Q: How can a nanobody grip a surface where oily side chains lie among many negatively charged ones? That is the problem posed by this site on a thioredoxin from an unclassified Ruminococcus.

The target sequence is: MDEIELFAENFHEEVIDSELPVLIDFWAPWCGPCRAAAPAVAELAEELAELAEELAGRAKVCKVNVDEAPELASEFEVMNIPTFMVFKDGECIGREVGFRGKNSLTALLGL

The starting nanobody is: DVQLVESGGGLVQPGGSLRLSCAASESPGIFRFIAWYRQGPGEQRELVAVIYRGGLTFYADSVKGRFTISRDNAKNMVYLLMSNLRPEDTAVYYCNRRSKYPWGQGTQVTVSS

Modelled complex:
Amino acid sequence: MDEIELFAENFHEEVIDSELPVLIDFWAPWCGPCRAAAPAVAELAEELAELAEELAGRAKVCKVNVDEAPELASEFEVMNIPTFMVFKDGECIGREVGFRGKNSLTALLGL
Amino acid sequence: DVQLVESGGGLVQPGGSLRLSCAASESPGIFRFIAWYRQGPGEQRELVAVIYRGGLTFYADSVKGRFTISRDNAKNMVYLLMSNLRPEDTAVYYCNRRSKYPWGQGTQVTVSS
């Protein structure tokens, strides 16, 4: 719901030009661990969107379906999924292969 | 500090072509991306084309199919080949690594009959 789906066409606007840190979830429907992580990623996205939460407005969550946007996975050399990346001010400042819990993702965002 | 200098603009008739150059002080392949922007008379600056480090490219809908961004890392150059130019392509064109970094002087492209 509050997660932004990325394609080559909107990557620059949504990620590079973002005023907020951006967490990107590289995933695919066939990836069991990706599906297992999805509820935690969605919960984080909701917490970042809510005005009353401690994390509200601190970052945004995006996702790349590697089957639908393989050129993005290739550009960022994503070899295993899930892979999480954090961009801040147009630079990749963090990368985590595999899902290690929601708290690991908030730490990757610097929150 | 990386400097980017635009050149290659000029006056051209509709349907014509131009190649803009962006000379970089370092190899453009070390940057996450380099982009071309343009600002027409009385308009806000807009993104035109992007080339990412891995070679992925993006084009604004208004120029898709007519403009080609490319780079030559050995010569420290990024190019914008503009074909089938239209009067609405008239603008000052800029290359930059991000809209937050300082802008160069740009290069004027004027498409007029």
């Amino acid at each position: 719901m509050d997660e932004i789906e990325l394609f080559a066409e909107n990557f620059h606007e949504e990620v590079i030009d973002s005023e907020l840190p951006v967490l990107i979830d590289f995933w695919a429907p066939w990836c069991g661990p990706c599906r297992a992580a999805a509820p935690a990623v969605a919960e984080l996205a909701e917490e970042l969107a809510e005005l009353a939460e401690e994390l509200a407005g601190r970052a945004k969550v995006c996702k790349v379906n590697v089957d639908e946007a393989p050129e993005l996975a290739s550009e960022f050399e994503v070899m295993n999924i899930p892979t999480f990346m954090v961009f801040k001010d147009g630079e990749c400042i963090g990368r985590e292969v595999g899902f290690r819990g929601k708290n690991s993702l908030t730490a990757l965002l610097g929150l | 500090d990386v400097q980017l200098v635009e050149s290659g603009g000029g006056l051209v008739q509709p349907g014509g072509s131009l190649r803009l150059s962006c000379a970089a002080s370092e190899s453009p392949g070390i940057f996450r991306f380099i982009a071309w922007y343009r600002q027409g008379p009385g308009e806000q600056r807009e993104l035109v084309a992007v080339i990412y480090r891995g070679g992925l490219t993006f084009y604004a809908d208004s120029v898709k199919g007519r403009f080609t961004i490319s780079r030559d890392n050995a010569k420290n150059m990024v190019y914008l080949l503009m074909s089938n130019l239209r009067p609405e392509d008239t603008a000052v064109y800029y290359c930059n690594r991000r809209s937050k970094y300082p802008w160069g002087q740009g290069t004027q492209v004027t498409v007029s009959s």

A: Burying oily groups is favorable, but carboxylates pulled out of water need hydrogen bonds or positive charges in return. All structures and binding outcomes here come from computer prediction, not measurement. The starting nanobody has no reliably predicted position on the target. Numbering runs sequentially along each chain, without an antibody scheme, and the CDRs are the nanobody's variable loops.

Q: What happens when the binder's Arg32, in CDR1, goes to Gln?

A: Predicted binding is essentially unchanged. The mutation removes a positive charge, but neither version docks convincingly, so there are no dependable contacts to compare. The starting design remains the current lead.

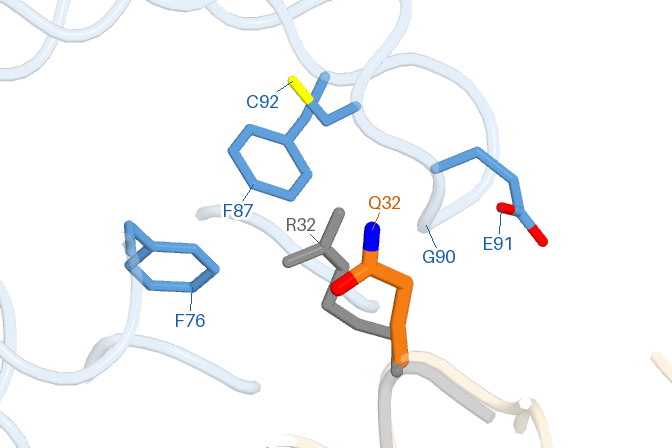
Arg32 to Gln near the target's Phe76, Phe87 and Glu91, with the old side chain gray, the new one orange and target residues blue. Throughout, dashed lines are the polar contacts of just the one model drawn; the description keeps to bonds found in a majority of the models.

Q: How about Gly54 to Asp, Gly55 to Ile, Leu56 to Arg and Phe58 to Leu, all in CDR2?

A: The combination is expected to hurt and is dropped. Placement remains uncertain, so contacts cannot explain the loss, and no single mutation can be blamed.

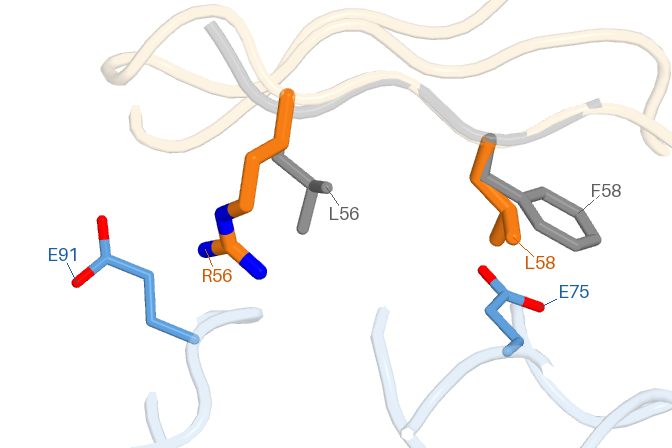
Leu56 to Arg and Phe58 to Leu, overlaid near the target's Glu75 and Glu91.

Q: And Phe33 to Ile in CDR1, Gly55 to Arg and Leu56 to Tyr in CDR2, and Tyr101 to Thr in CDR3?

A: This is a predicted loss, and the starting design stays. The variant rearranges aromatic bulk and adds charge, but without a trustworthy binding geometry the cause is unclear.

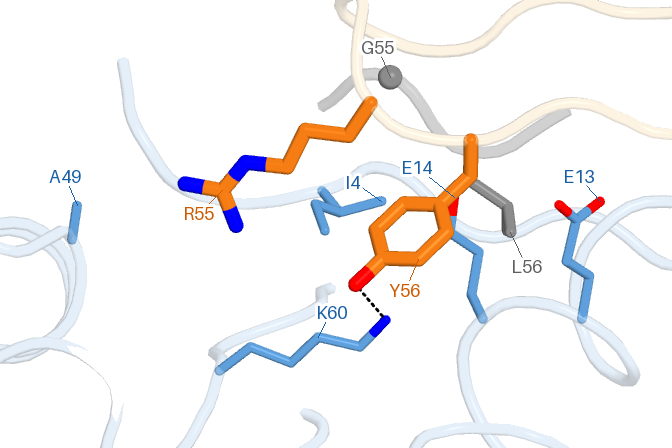
Leu56 to Tyr and Gly55 to Arg, overlaid near the target's Glu13, Glu14 and Lys60.

Q: What does Arg98 to Ala do in CDR3?

A: It is predicted to stabilize the complex and becomes the current lead. The nanobody now settles into a defined position, with Ala98 grazing the target's Ile16. So light a contact hardly explains the gain. More plausibly, the long, charged arginine obstructs the approach to this hydrophobic helix residue.

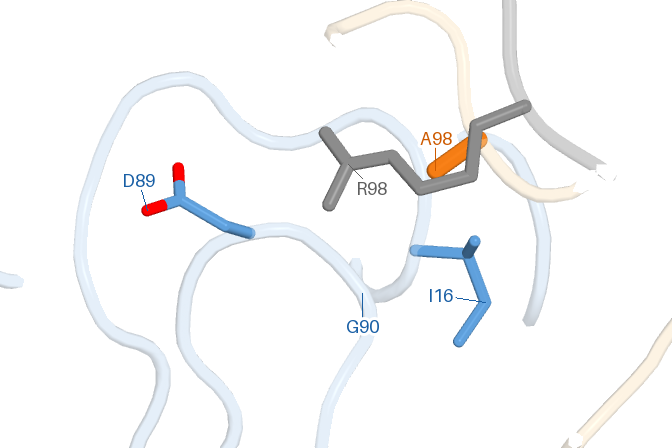
Arg98 to Ala beside the target's Ile16, Asp89 and Gly90.

Q: On that background, what about Arg32 to Gln with Gly54 to Arg, Leu56 to Met and Phe58 to His?

A: Together they are predicted to boost binding, and all are carried forward. Gln32 rests against the target's Phe87, whereas arginine lay against Phe76. Arg54 keeps glycine's backbone hydrogen bond to the target's Glu75, leans on that residue and adds a salt bridge to Glu77.

Met56 retains leucine's contacts with Glu71 and Glu75 and also reaches Leu72, while its backbone and that of the binder's Gly55 now hydrogen-bond to Glu75. His58 stays against the target's Glu9 and adds a bond to its backbone. CDR2 seems better matched to this acidic stretch, though the credit belongs to the set.

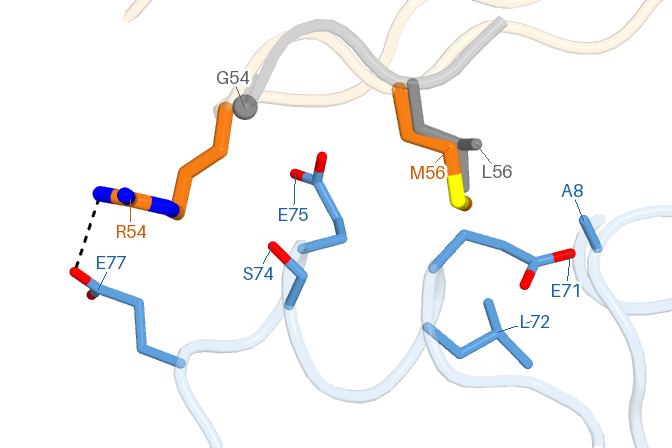
Leu56 to Met and Gly54 to Arg with the target's Glu71, Leu72, Glu75 and Glu77.

Q: How does Lys100 to Tyr fare in CDR3?

A: It brings a large predicted loss and is discarded. Lysine forms a salt bridge with Asp89 in a target loop. Tyrosine touches both Asp89 and Asp17 but offers no countercharge, which probably makes it a poor neighbor for these carboxylates.

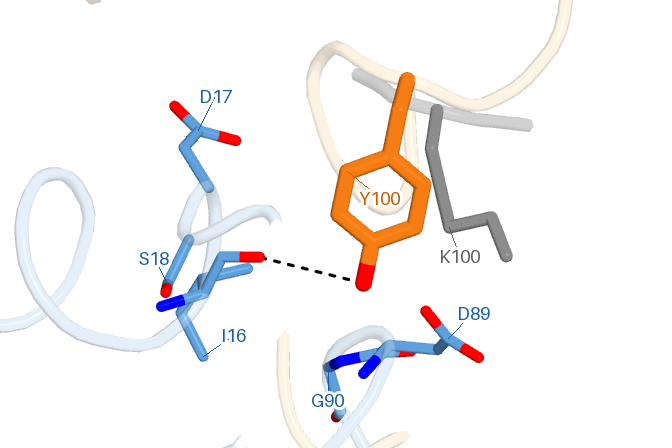
Lys100 to Tyr near the target's Asp17 and Asp89.

Q: What about Tyr52 to Thr in CDR2?

A: This is predicted to destabilize the complex severely, so Tyr52 stays. Its ring lies against the target's Phe11 and Glu75, linking two helical stretches. With threonine the nanobody no longer docks reliably, presumably because the short side chain cannot span that space.

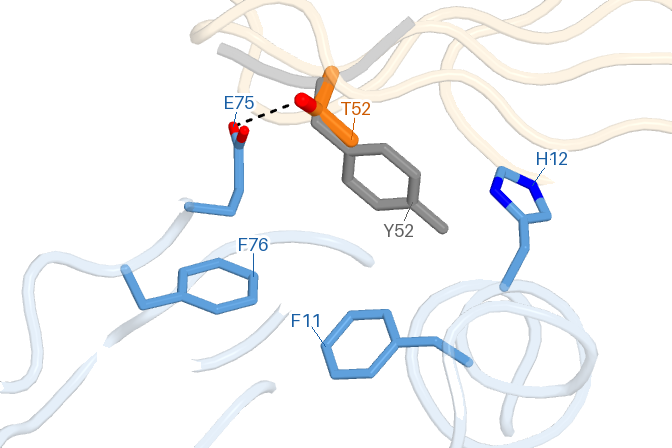
Tyr52 to Thr among the target's Phe11, His12, Glu75 and Phe76.

Q: And Phe33 to His in CDR1?

A: That is a predicted gain, and it becomes the current lead. Phenylalanine contacts the target's His12, Ile16 and Gly90. Histidine gives up His12, keeps the others and hydrogen-bonds to the Gly90 backbone. Elsewhere, the binder's Tyr52 reaches Ile16 and its Tyr101 settles against Asp89. A less bulky residue here may let its neighbors sit closer.

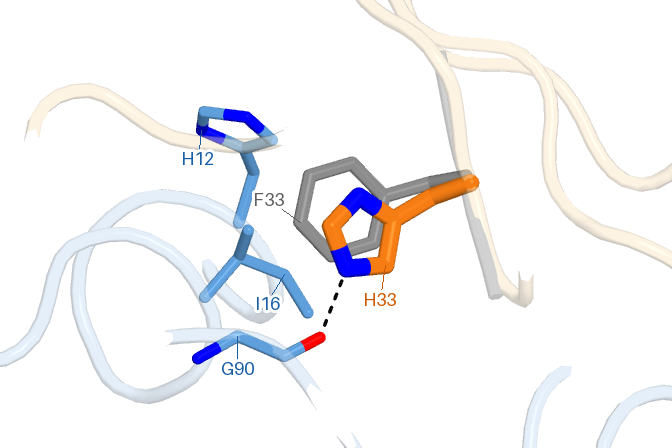
Phe33 to His with the target's His12, Ile16 and Gly90.

Q: What comes of His33 to Met, Val50 to Phe, Arg54 to Gly and Gly55 to Lys?

A: The set is predicted to be highly damaging and is not kept. Met33 trades the target's Gly90 for His12 while holding Ile16, and Phe50 touches His12 as valine does. Gly54 loses arginine's salt bridge to Glu77 and its hydrogen bond to the Ser74 backbone. Lys55 only brushes Glu75, without glycine's backbone bond, and the binder's His58 loses its bond to Glu9. A thinner polar network around CDR2 is a plausible cause, but the effects are not separable here.

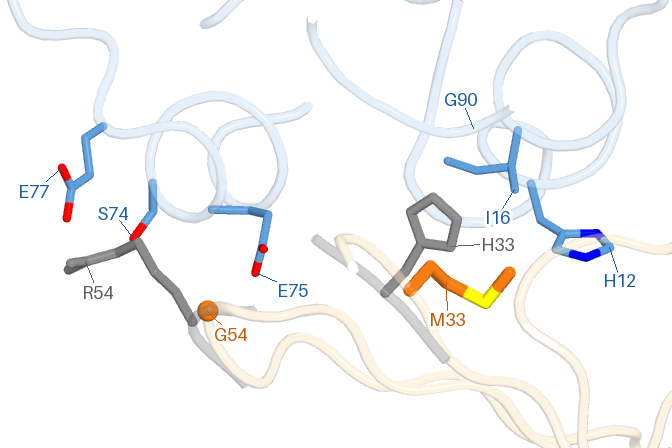
Arg54 to Gly and His33 to Met with the target's His12, Ile16, Glu75 and Glu77.

Q: Is Tyr52 to Arg any different from threonine?

A: It too is expected to hurt badly, and the current lead stands. Tyr52 now touches the target's Phe11, Ile16 and Glu75 and hydrogen-bonds to the His12 backbone. Arginine leaves the complex without a dependable geometry. Although it could pair with a glutamate, its charge probably suits the hydrophobic neighbors poorly.

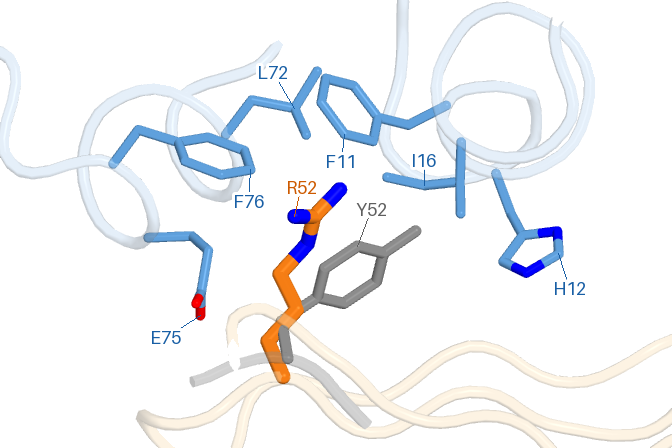
Tyr52 to Arg, overlaid on the earlier complex near the target's Phe11, Ile16 and Glu75.

Q: And Tyr52 to Pro?

A: Predicted binding drops sharply, and tyrosine is retained. Docking again becomes uncertain. Proline lacks tyrosine's reach and hydroxyl group and restricts the backbone. Taken together, these replacements suggest that the space by the target's Phe11 and Ile16 needs a broad, uncharged ring.

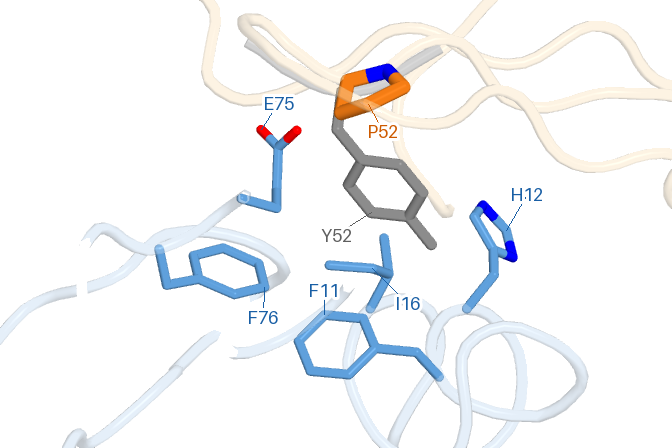
Tyr52 to Pro, overlaid on the earlier complex near the target's Phe11, Ile16 and Glu75.

Q: What does Arg97 to Trp do in CDR3?

A: It is predicted to diminish binding, so Arg97 remains. Arginine forms a salt bridge with Glu91 on a target strand. Tryptophan instead lies against His12, Ile16 and Gly90, bonding to the Gly90 backbone. Meanwhile the binder's Tyr37 loses its hydrogen bond to Asp17, and Tyr52 loses Ile16. The big ring seems to displace useful contacts as well as removing a charge pair.

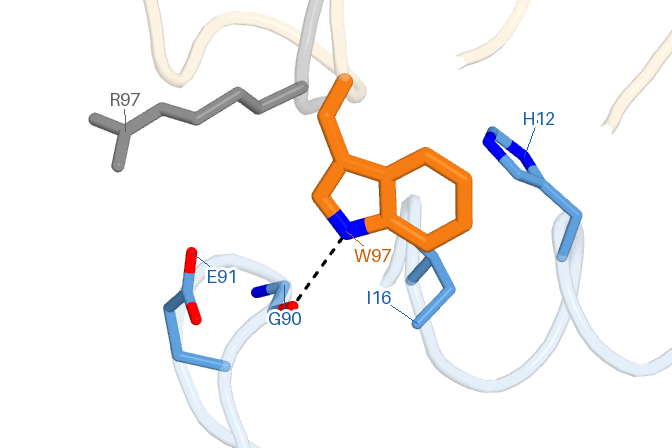
Arg97 to Trp with the target's His12, Ile16, Gly90 and Glu91.

Q: How about Arg54 to Asn alone?

A: The result is a predicted loss, and arginine stays. Asparagine hydrogen-bonds to the target's Glu75 but gives up Glu77 and Ser74. The binder's Gly55 also loses its bond to Glu75, Met56 loses Leu72, and His33 loses Gly90. New contacts, including Gln32 with Glu75 and Lys100 with Glu19 and Asp89, apparently do not compensate. Arginine's length and charge both seem useful here.

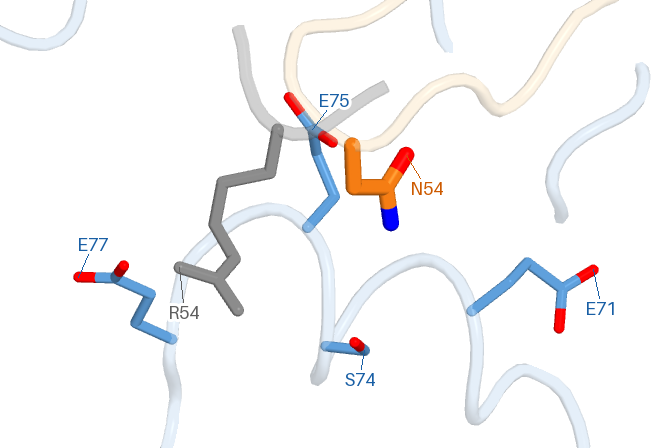
Arg54 to Asn near the target's Ser74, Glu75 and Glu77.

Q: And next door, Gly55 to Gln?

A: This is predicted to be tolerated, with no clear change, so the current lead keeps glycine. Glutamine only skims the target's Glu75 and lacks glycine's backbone bond to it. That particular bond therefore appears dispensable.

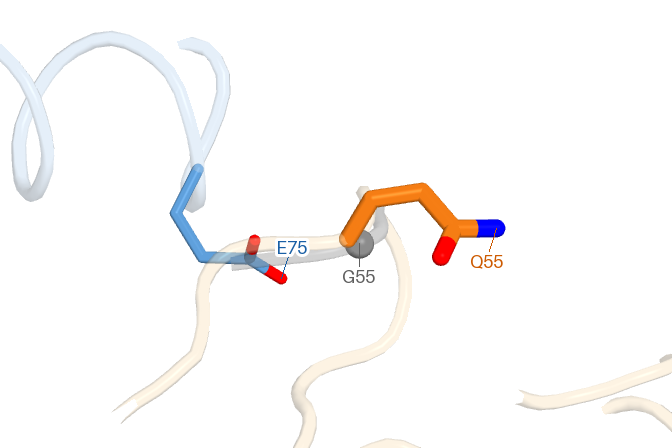
Gly55 to Gln beside the target's Glu75.

Q: What about His33 to Met by itself?

A: It is predicted to be advantageous and is carried forward. Methionine gives up the contact and hydrogen bond with the target's Gly90, keeps Ile16 and gains His12. The binder's Lys100 gains contact with Asp89, while Tyr37 loses its bond to Asp17. A flexible, nonpolar chain may fit here better than either ring, so histidine's hydrogen bond is evidently not essential. The earlier combination containing Met33 probably suffers from its other mutations.

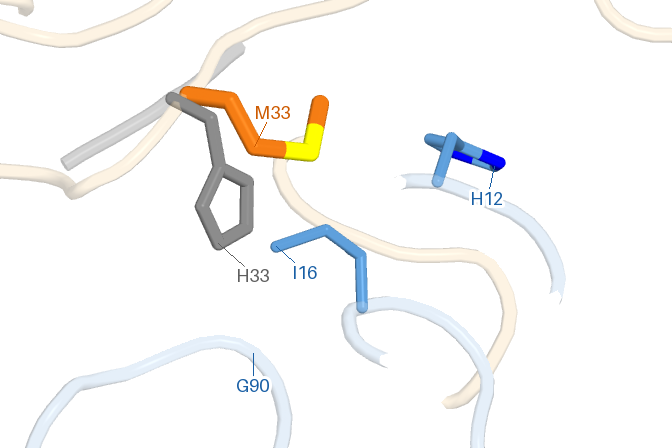
His33 to Met with the target's His12, Ile16 and Gly90.

Q: What follows from Arg53 to Ile, Arg54 to Gly and Gly55 to Leu in CDR2, plus Ala98 to Val?

A: A steep predicted loss follows, and none is kept. In the current lead, the backbones of residues 53 to 55 bond to the target's Glu75, Arg54 pairs with Glu77, and Ala98 lightly meets Ile16 and Asp17. The variant cannot be placed reliably. Losing positive charge or crowding position 98 could each contribute.

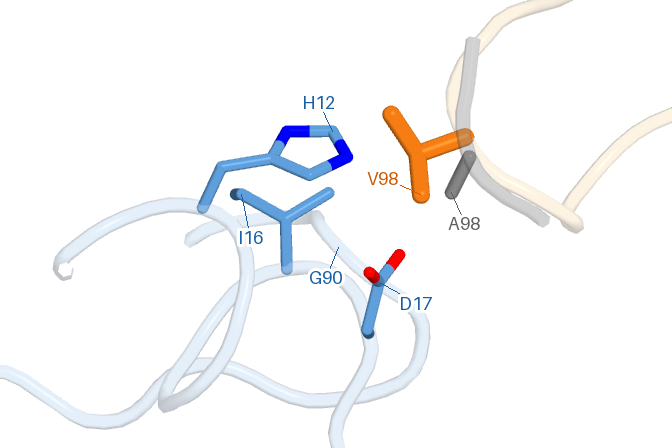
Ala98 to Val near the target's His12, Ile16 and Asp17.

Q: How about Met33 to Arg, Tyr52 to Leu, Met56 to Asn and Lys100 to Tyr?

A: These are predicted to destabilize the complex greatly and are set aside. The original residues cover the target's His12, Ile16, Phe11, Leu72 and Asp89, and without them no convincing arrangement emerges. Tyr100 alone already gives a large predicted loss, so little can be concluded about the others.

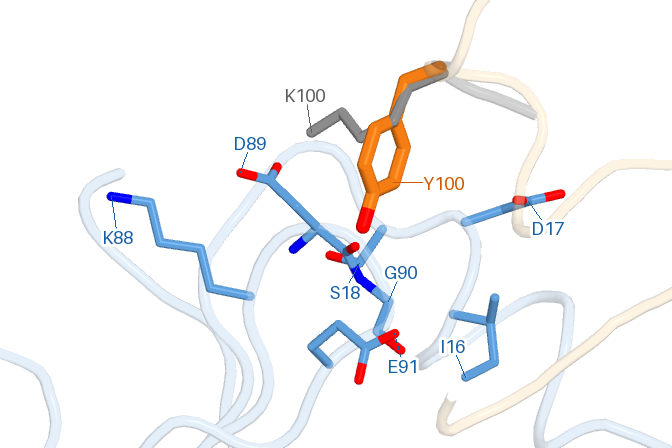
Lys100 to Tyr, overlaid on the earlier complex near the target's Asp17 and Asp89.

Q: And Ile30 to Val in CDR1, with Tyr52 to Trp, Ala98 to Gly and Tyr101 to Trp?

A: This variant is expected to hurt and is not adopted. Val30 loses isoleucine's faint contact with the target's Glu91. Trp52 keeps tyrosine's neighbors and adds Phe76, while Gly98 skims Ile16 but no longer Asp17. Trp101 still bonds to the Asp89 backbone but stops resting against that residue.

The binder's Lys100 switches its salt bridge from Asp89 to Glu19, and backbone bonds from Ser99 to Asp17 and Gly55 to Glu75 disappear. A loosened CDR3 may outweigh the extra aromatic contact, though no mutation is isolated.

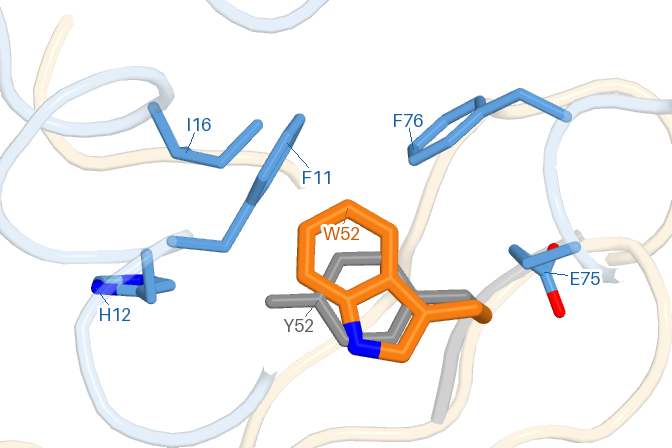
Tyr52 to Trp among the target's Phe11, Ile16, Glu75 and Phe76.

Q: Which design comes out best overall?

A: The one carrying Arg32 to Gln, Phe33 to Met, Gly54 to Arg, Leu56 to Met, Phe58 to His and Arg98 to Ala. Its predicted binding is far better than the starting design's, although the modelled interface is only moderately certain.

Its sequence is: DVQLVESGGGLVQPGGSLRLSCAASESPGIFQMIAWYRQGPGEQRELVAVIYRRGMTHYADSVKGRFTISRDNAKNMVYLLMSNLRPEDTAVYYCNRASKYPWGQGTQVTVSS

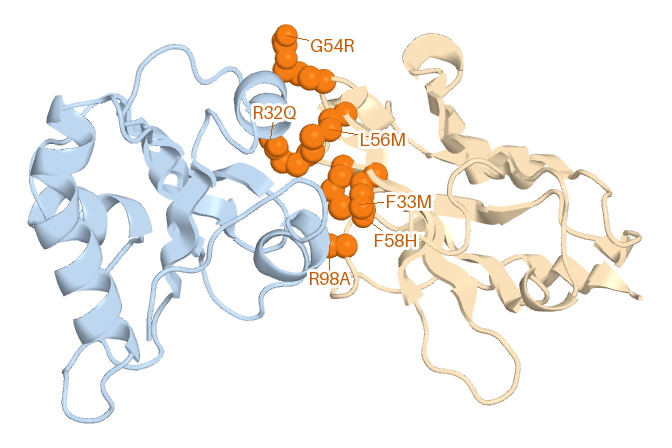
The whole final complex, with the target pale blue, the binder pale orange and side chains that differ from the start as orange spheres.

Q: What does this target want from a binder?

A: The predictions favor uncharged side chains over the target's Phe11, His12 and Ile16: an aromatic Tyr52, a flexible Met33 and a small Ala98, with the framework's Tyr37 and Leu47 also meeting His12. Around that patch they favor positive partners for carboxylates, especially Arg54 for Glu77 and Lys100 for Asp89. Arg97 is also preferred over tryptophan, though its salt bridge is not a steady feature of the final complex.

The CDR2 backbone holds the target's Glu75, with Met56 against Leu72. The binder's Gln32 covers Phe87, Ser99 bonds to Asp17, and Tyr101 bonds to the Asp89 backbone. The predictions argue against short or charged residues at binder position 52, arginine at 98, and trading the charges at 54, 97 or 100 for neutral side chains, even ones that make new contacts.